The target was an avidin family protein from Rhodobacterales, with the sequence: MYFLARISAGLALALCPVAATAFDSGGTGYGVSSSEVMPIHDGLVLVKVSSEYSRFETDDPDSPMASATGPCWGTMVIDQGVVSGGGNCHYTDADGDMVAMSWTAQGMSEGRTQGVWEVMGGTGKWANAQGSGTFNGGGQGADYTNIVTGEMTLE

The starting design was a 67-residue minibinder: SDDITVDVFRIEPDAPDFVPIDVTAADGEPLMAFANLSDDRETATVYIFDANLKLIDIQEVEVEVVD

Computed backbone of the complex, before any changes:
Amino acid sequence: MYFLARISAGLALALCPVAATAFDSGGTGYGVSSSEVMPIHDGLVLVKVSSEYSRFETDDPDSPMASATGPCWGTMVIDQGVVSGGGNCHYTDADGDMVAMSWTAQGMSEGRTQGVWEVMGGTGKWANAQGSGTFNGGGQGADYTNIVTGEMTLE
Amino acid sequence: SDDITVDVFRIEPDAPDFVPIDVTAADGEPLMAFANLSDDRETATVYIFDANLKLIDIQEVEVEVVD
Repeated sequence: MYFLARISAGLALALCPVAATAFDSGGTGYGVSSSEVMPIHDGLVLVKVSSEYSRFETDDPDSPMASATGPCWGTMVIDQGVVSGGGNCHYTDADGDMVAMSWTAQGMSEGRTQGVWEVMGGTGKWANAQGSGTFNGGGQGADYTNIVTGEMTLE
Repeated sequence: SDDITVDVFRIEPDAPDFVPIDVTAADGEPLMAFANLSDDRETATVYIFDANLKLIDIQEVEVEVVD
């Protein structure tokens, strides 16, 4: 008496996962910024911050970020020389696709603010976007700038 | 402090809430600073920090508004 388990010869689709290739998302953002400073004492200062990026000069000229514009906003806390806080960004590109990011402040030096950013998601080409990196934002002279490093994947 | 130089740039009346600020110590090193604009955007209160991020100076400076 044979118990033959019939394994149906299903089409074995070799579903190779699509390997998402990271692209360099770094460059320099240009725009304007504002703040509202709310000091408590010389060792405790809160700052509401906002910025509007009108242009990204990307290190990779093919970067999907090259046409992105939009605001970032949040709160920074300076407590006994320790920087904390963060916020979000909402960018729209030339195709009308949107990407959201979070940022976290980690330090201040050389007249600028440093921290990290992370992709939250988006629409269109950004729907499955992932990525992270660093920022170094601030301004001397006429314009606010943000020097950004990092990588993203769209798939 | 008289040893801290604050330079504030010209802005247009309808510019966003942005004051471009150059703040330097006496030795020319840039300092961290933030500014609050007045309601008429003609002045700014500048909050200046040392290298240890202690608030060391508060200056009110004129912002030149270009008509």

All structures and effects described here were computed, and none was measured in the laboratory.

The first variant carried the binder substitution A15N, and predicted affinity rose over that of the starting design. Position 15 lay in a loop, where neither the alanine nor the more polar asparagine kept up any contact with the target, so the contacts did not explain the gain. The variant became the baseline.

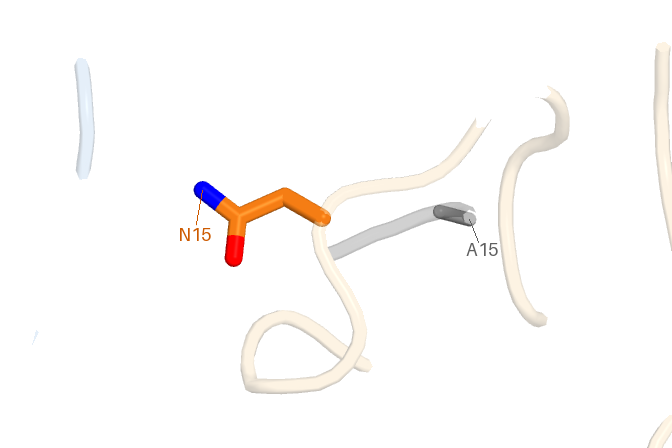
A15N, with the old side chain in gray and the new one in orange; target residues, blue in other close-ups, are too distant to be drawn. Each close-up shows one of several predicted models, with close polar atoms joined by dashes; the description keeps to bonds found in a majority of the models.

With D17N+K54E+V66M, predicted binding was greatly reduced, and the baseline was kept. In the binder's loops, D17 had made a backbone hydrogen bond to target S34, and K54 had formed a salt bridge with target D42. Binder V66, in strand 6, had rested against target A142. The variant could not be placed reliably on the target, leaving its contacts unknown. A glutamate at position 54 might well have repelled the target aspartate, but the charge reversal could not be separated from the other two substitutions.

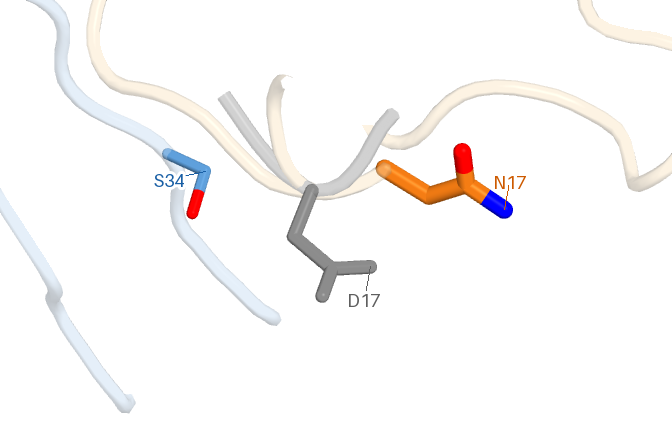
D17N beside target S34, with the variant superimposed on the pose of the earlier design.

D22N+P30H+N36H was predicted to destabilize the complex severely and was discarded. Binder D22, in strand 2, had lain against target Q140 and hydrogen-bonded to the backbone of G141, while the binder's loop residue P30 had met target E110. Neither replacement held a lasting contact. In strand 3, binder N36 had packed against target V37 and hydrogen-bonded to its backbone, whereas histidine only grazed target S35 and E36. The binder shifted as a whole, and its F34 parted from target S35. Losing hydrogen bonds to two separate stretches of target backbone probably loosened its register, although no single substitution could be blamed.

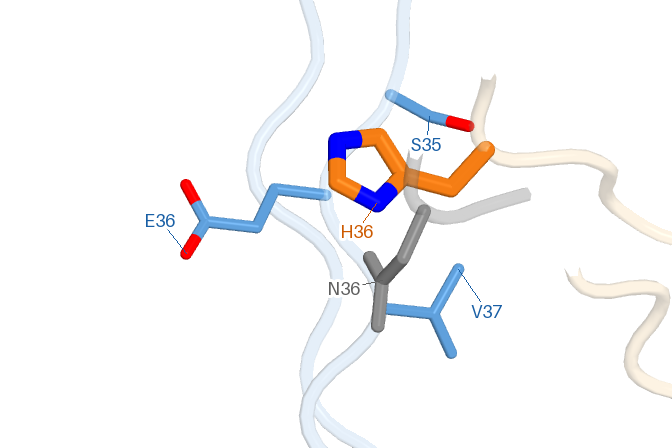
N36H with target residues S35, E36 and V37.

Predicted affinity fell steeply with I11V+D17T+L31T, which was also set aside. Binder I11, in strand 1, had brushed target V32 and A142, and the binder's loop residue L31 had brushed target G111. Their smaller replacements gave up even these light contacts. At position 17, the backbone hydrogen bond to target S34 was exchanged for packing and a hydrogen bond at the backbone of target G141. The binder moved, separating its P30 from target E110 and breaking the backbone hydrogen bond from its A35 to target S35. The new bond apparently did not repay those losses.

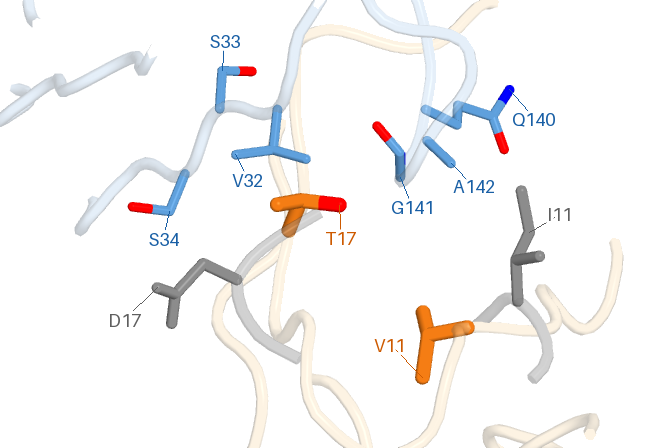
D17T and I11V with target V32, S33, S34, Q140, G141 and A142, the old binder superimposed on the new pose.

The P20Q variant, altered in strand 2, was predicted to bind more tightly. Proline had contacted target A142, and glutamine kept that contact while extending to target G139. Binder I11 also settled against A142. A longer, more flexible side chain may have followed this glycine-rich part of the target better than the compact proline ring. P20Q joined A15N in the baseline.

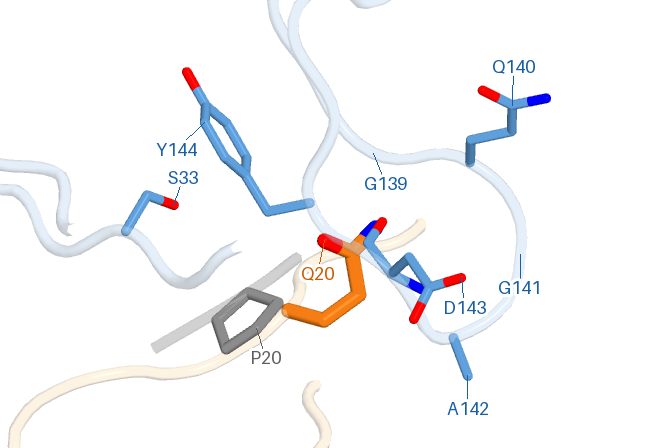
P20Q with target S33 and the stretch from G139 to Y144.

Y47F, in strand 4, left predicted binding essentially unchanged. Phenylalanine lay against target V37 and P39 just as tyrosine had. Both partners are nonpolar, which suggested that the ring provided the useful contact and that the hydroxyl added little. The baseline retained tyrosine.

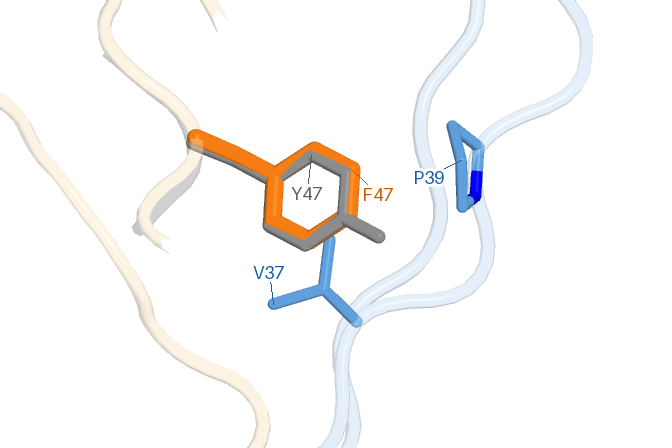
Y47F with target V37 and P39.

The loop substitution F18K lowered predicted affinity and was not adopted. The phenyl ring had covered target V32, S33 and S34, but lysine reached only V32. A hydrogen bond between the backbones of binder V19 and target S33 also disappeared. The methylene chain of lysine can supply some nonpolar contact, but it seemed a poor substitute for a broad, uncharged ring lying along the target strand.

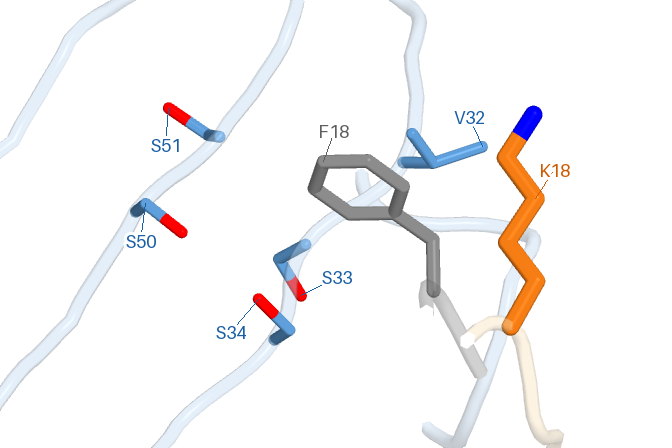
F18K with target V32, S33, S34, S50 and S51.

D14A made no appreciable difference to predicted binding. Neither residue at this loop position engaged the target in a sustained way, so removing the charge had little to act on at the interface. Binder I11 lost its contact with target A142 without evident cost. The baseline kept its aspartate.

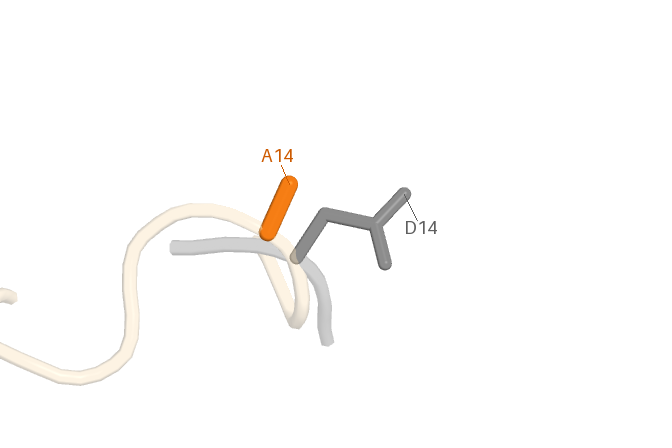
D14A, with no target residue near enough to be drawn.

The variant I11P+Q20N+L53G was predicted to bind far more weakly and was dropped. Proline in strand 1 only skimmed target A142, against which isoleucine had packed. Binder N20 gave up target G139 but contacted G141 and A142, hydrogen-bonding to the backbone of both. The binder's loop residue L53 had rested on target G81 and M108, and glycine left only faint contact with these and with I78. Binder V19, F34 and K54 also lost their respective contacts with target S33, M108 and D42. Removal of the leucine side chain and a proline within a strand were both plausible causes, and the added hydrogen bonds did not rescue the combination.

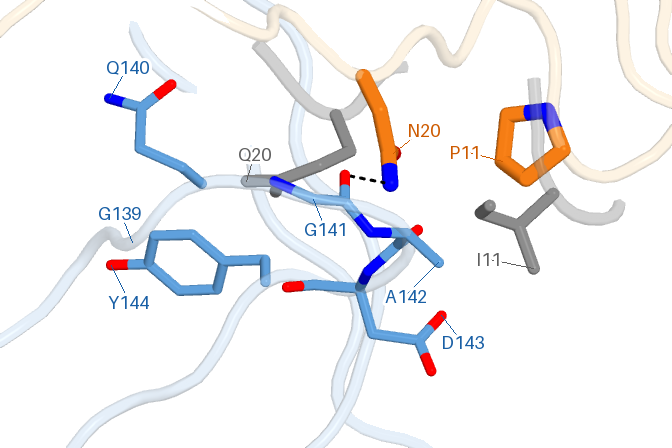
Q20N and I11P with target residues G139 through Y144.

E12Q+Q20V+L55F brought a large fall in predicted affinity, leaving the baseline as it was. The binder's loop residue E12 had made only glancing contact with target V32, and its Q20 had lain against target G139 and A142. Binder L55, in another loop, had contacted target D42 and V45 and shared a backbone hydrogen bond with D42. No trustworthy arrangement of the new complex emerged. A branched valine might have lacked the reach of glutamine, or a rigid phenyl ring might have fitted poorly in the leucine site, but neither idea could be checked.

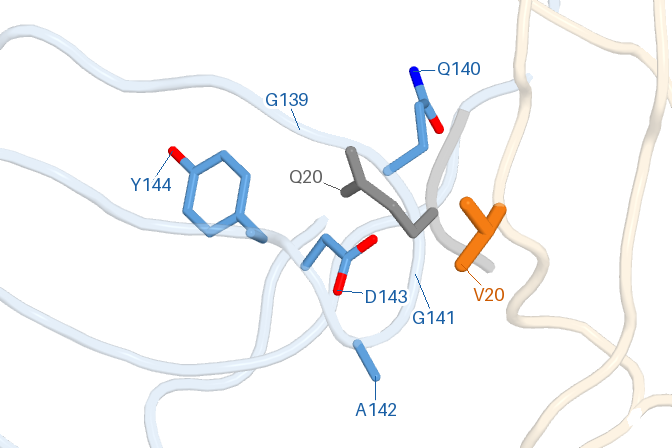
Q20V with target residues G139 through Y144.

P13D+F49W+I56V was predicted to stabilize the complex. Binder positions 13, in a loop, and 56, in strand 5, had no persistent target contact before or after. In strand 4, tryptophan took over the contacts of phenylalanine with target V45 and I78, and its larger ring may have covered these aliphatic side chains more fully, though this variant alone could not assign the credit. The gain came even as binder I11, V19 and K54 lost contacts with target A142, S33 and D42, respectively. All three substitutions entered the baseline.

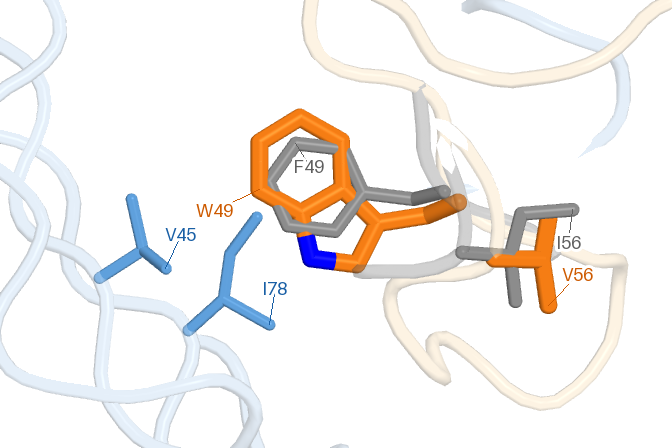
F49W and I56V with target V45 and I78.

Predicted binding was sharply reduced by F18H, and phenylalanine was retained. Histidine left the target strand at V32, S33 and S34 for target G141 and A142, where it hydrogen-bonded to the A142 backbone. Binder F34 gained a contact with target V37, but binder P30, A35 and L55 lost their respective interactions with target E110, S35 and D42. Taken with F18K, this suggested that position 18 needed a hydrophobic ring, since a smaller, polar aromatic group found other partners and appeared to disturb distant parts of the interface.

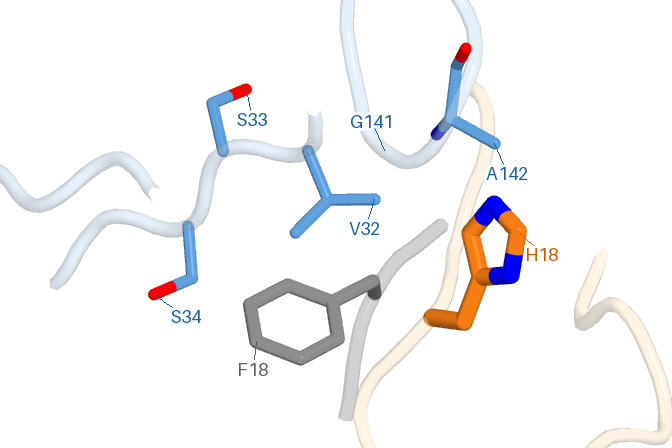
F18H with target V32, S33, S34, G141 and A142.

On the reversion W49F, predicted affinity fell. Phenylalanine still met target V45 and I78, binder F34 gained target V37, and binder K54 recovered its packing and salt bridge with target D42. Because D13 and V56 remained in the binder, this comparison isolated the benefit of tryptophan, which stayed in the baseline. The broader indole surface on this hydrophobic patch was apparently worth more than the recovered ion pair.

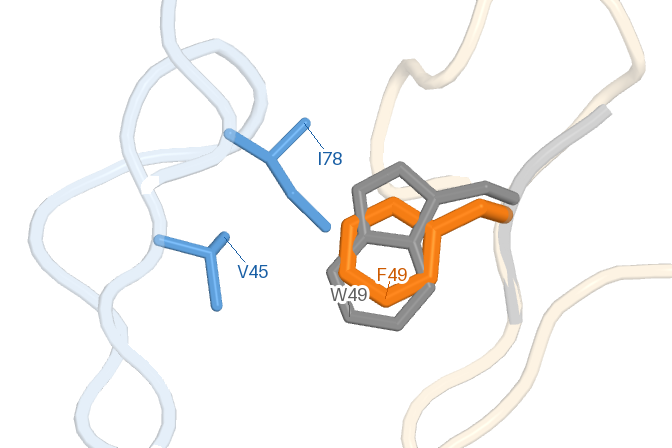
W49F with target V45 and I78.

Y47T was predicted to destabilize the complex greatly and was rejected. Tyrosine had spanned target V37 and P39, whereas the threonine variant had no dependable modelled position on the target. Threonine generally suits a strand, but it is much shorter and offers no flat face. Since phenylalanine had been tolerated here, loss of the ring was the likely cause.

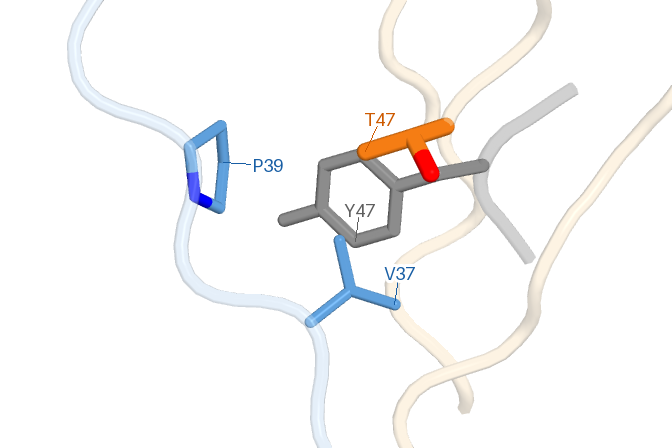
Y47T with target V37 and P39.

With F9Q, in strand 1, predicted affinity held about level. Neither side chain made a stable contact with the target, consistent with the small effect of trading an aromatic ring for an amide. The substitution was not carried forward.

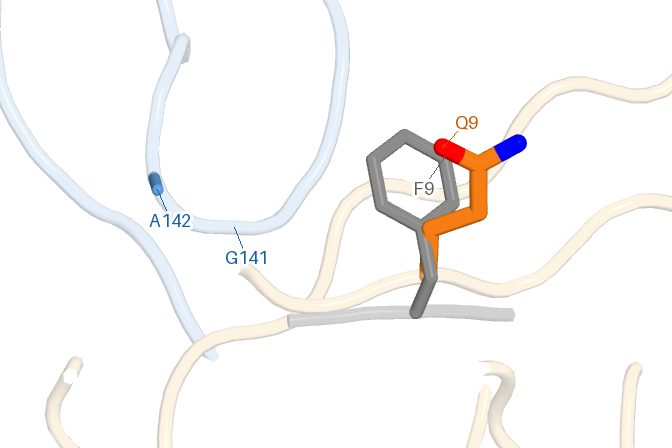
F9Q with target G141 and A142.

Much weaker binding was predicted for F9N+I21T+F34V, and the baseline stood. Binder position 9 remained out of contact, and position 21, in strand 2, stayed marginal, grazing target G111 as well as Q140. In strand 3, however, binder F34 had nestled among target S35, V47, M76 and M108, while valine contacted only target V37. The binder slid into a different position and made some new contacts, but its F18, P30 and A35 lost their respective holds on target V32, E110 and S35. Underfilling of the largely hydrophobic site around F34 was the most natural explanation, although F34V was not examined alone.

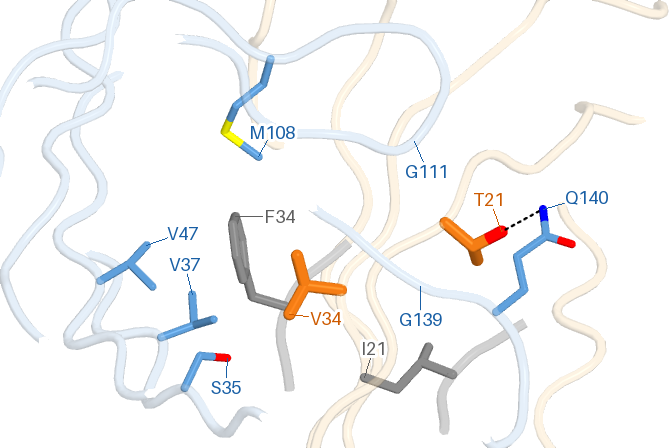
F34V and I21T with target S35, V37, V47, M108, G111, G139 and Q140.

V23Q, in strand 2, reduced predicted binding and was not kept. Valine had made no regular target contact, and glutamine only just reached target G111. Binder F18 and Q20 gained contacts with target S50 and Y144, respectively, and the backbone hydrogen bond between binder V19 and target S33 returned. These additions did not account for the decline. The valine may have helped to support the binder's own strand.

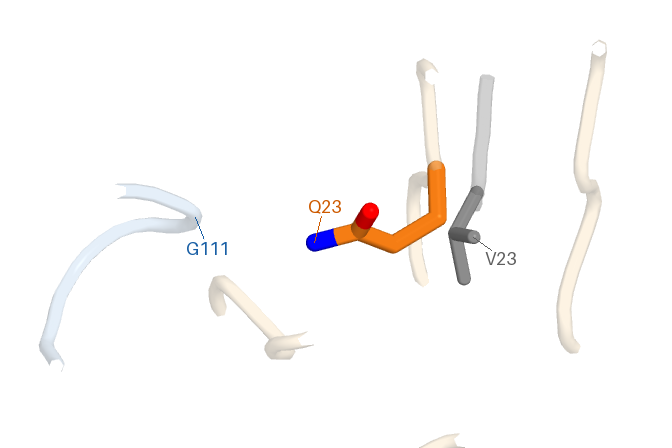
V23Q with target G111.

F9S was about neutral for predicted affinity, so the baseline was unchanged. Serine, like phenylalanine, formed no lasting contact with the target. Binder Q20 acquired a hydrogen bond to the backbone of target G141, with no discernible benefit.

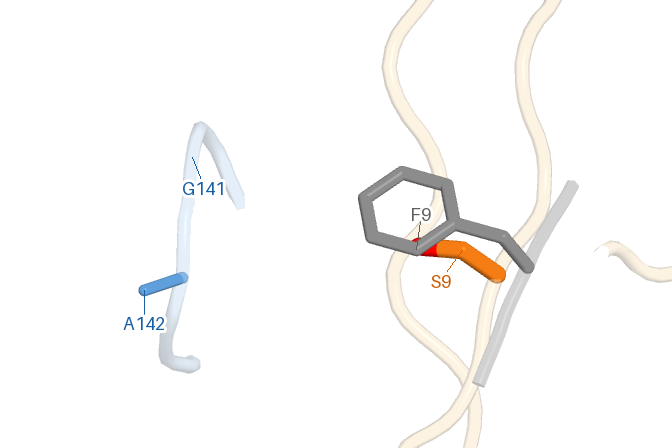
F9S with target G141 and A142.

The best design overall carried P13D+A15N+P20Q+F49W+I56V. It was predicted to bind far more tightly than the starting design, and its interface was modelled with confidence. Its sequence was: SDDITVDVFRIEDDNPDFVQIDVTAADGEPLMAFANLSDDRETATVYIWDANLKLVDIQEVEVEVVD

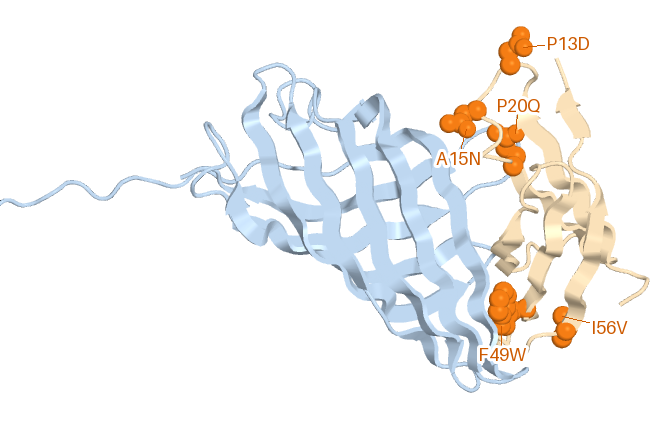
The whole final complex, with the target in pale blue, the binder in pale orange and the side chains that differ from the start as orange spheres.

Against this target, the predictions favored large hydrophobic side chains on strands 3 and 4 of the binder. F34 occupied the site formed by target S35, V47, M76 and M108, and binder M32 lay nearby against target M108, G111 and R112, although it was never varied. Position 47 called for an aromatic ring, tyrosine or phenylalanine, over target V37 and P39, and position 49 did better with tryptophan than phenylalanine on target V45 and I78. In the binder's loops, phenylalanine was preferred at position 18, along target V32 to S34. Binder P30 on target E110, L53 on target G81 and M108, and L55 on target D42 completed the packing, while hydrogen bonds from binder A35 and N36 to target S35 and V37 appeared to set the register. Glutamine was favored over proline at position 20, though it was not among the steady contacts of the final model, and the benefit of N15 remained unexplained.

The predictions disfavored lysine or histidine at binder position 18, threonine at 47 and glutamine at 23. They also argued for caution in shrinking F34 or L53, replacing P30, N36 or L55, or reversing the charge of K54, although that evidence came only from combined substitutions. Positions 9 and 14 tolerated single changes without gain. New hydrogen bonds and a restored salt bridge did not make up for reduced hydrophobic packing, so the designs with the best predicted binding were those that kept their aromatic side chains seated on the target's strands.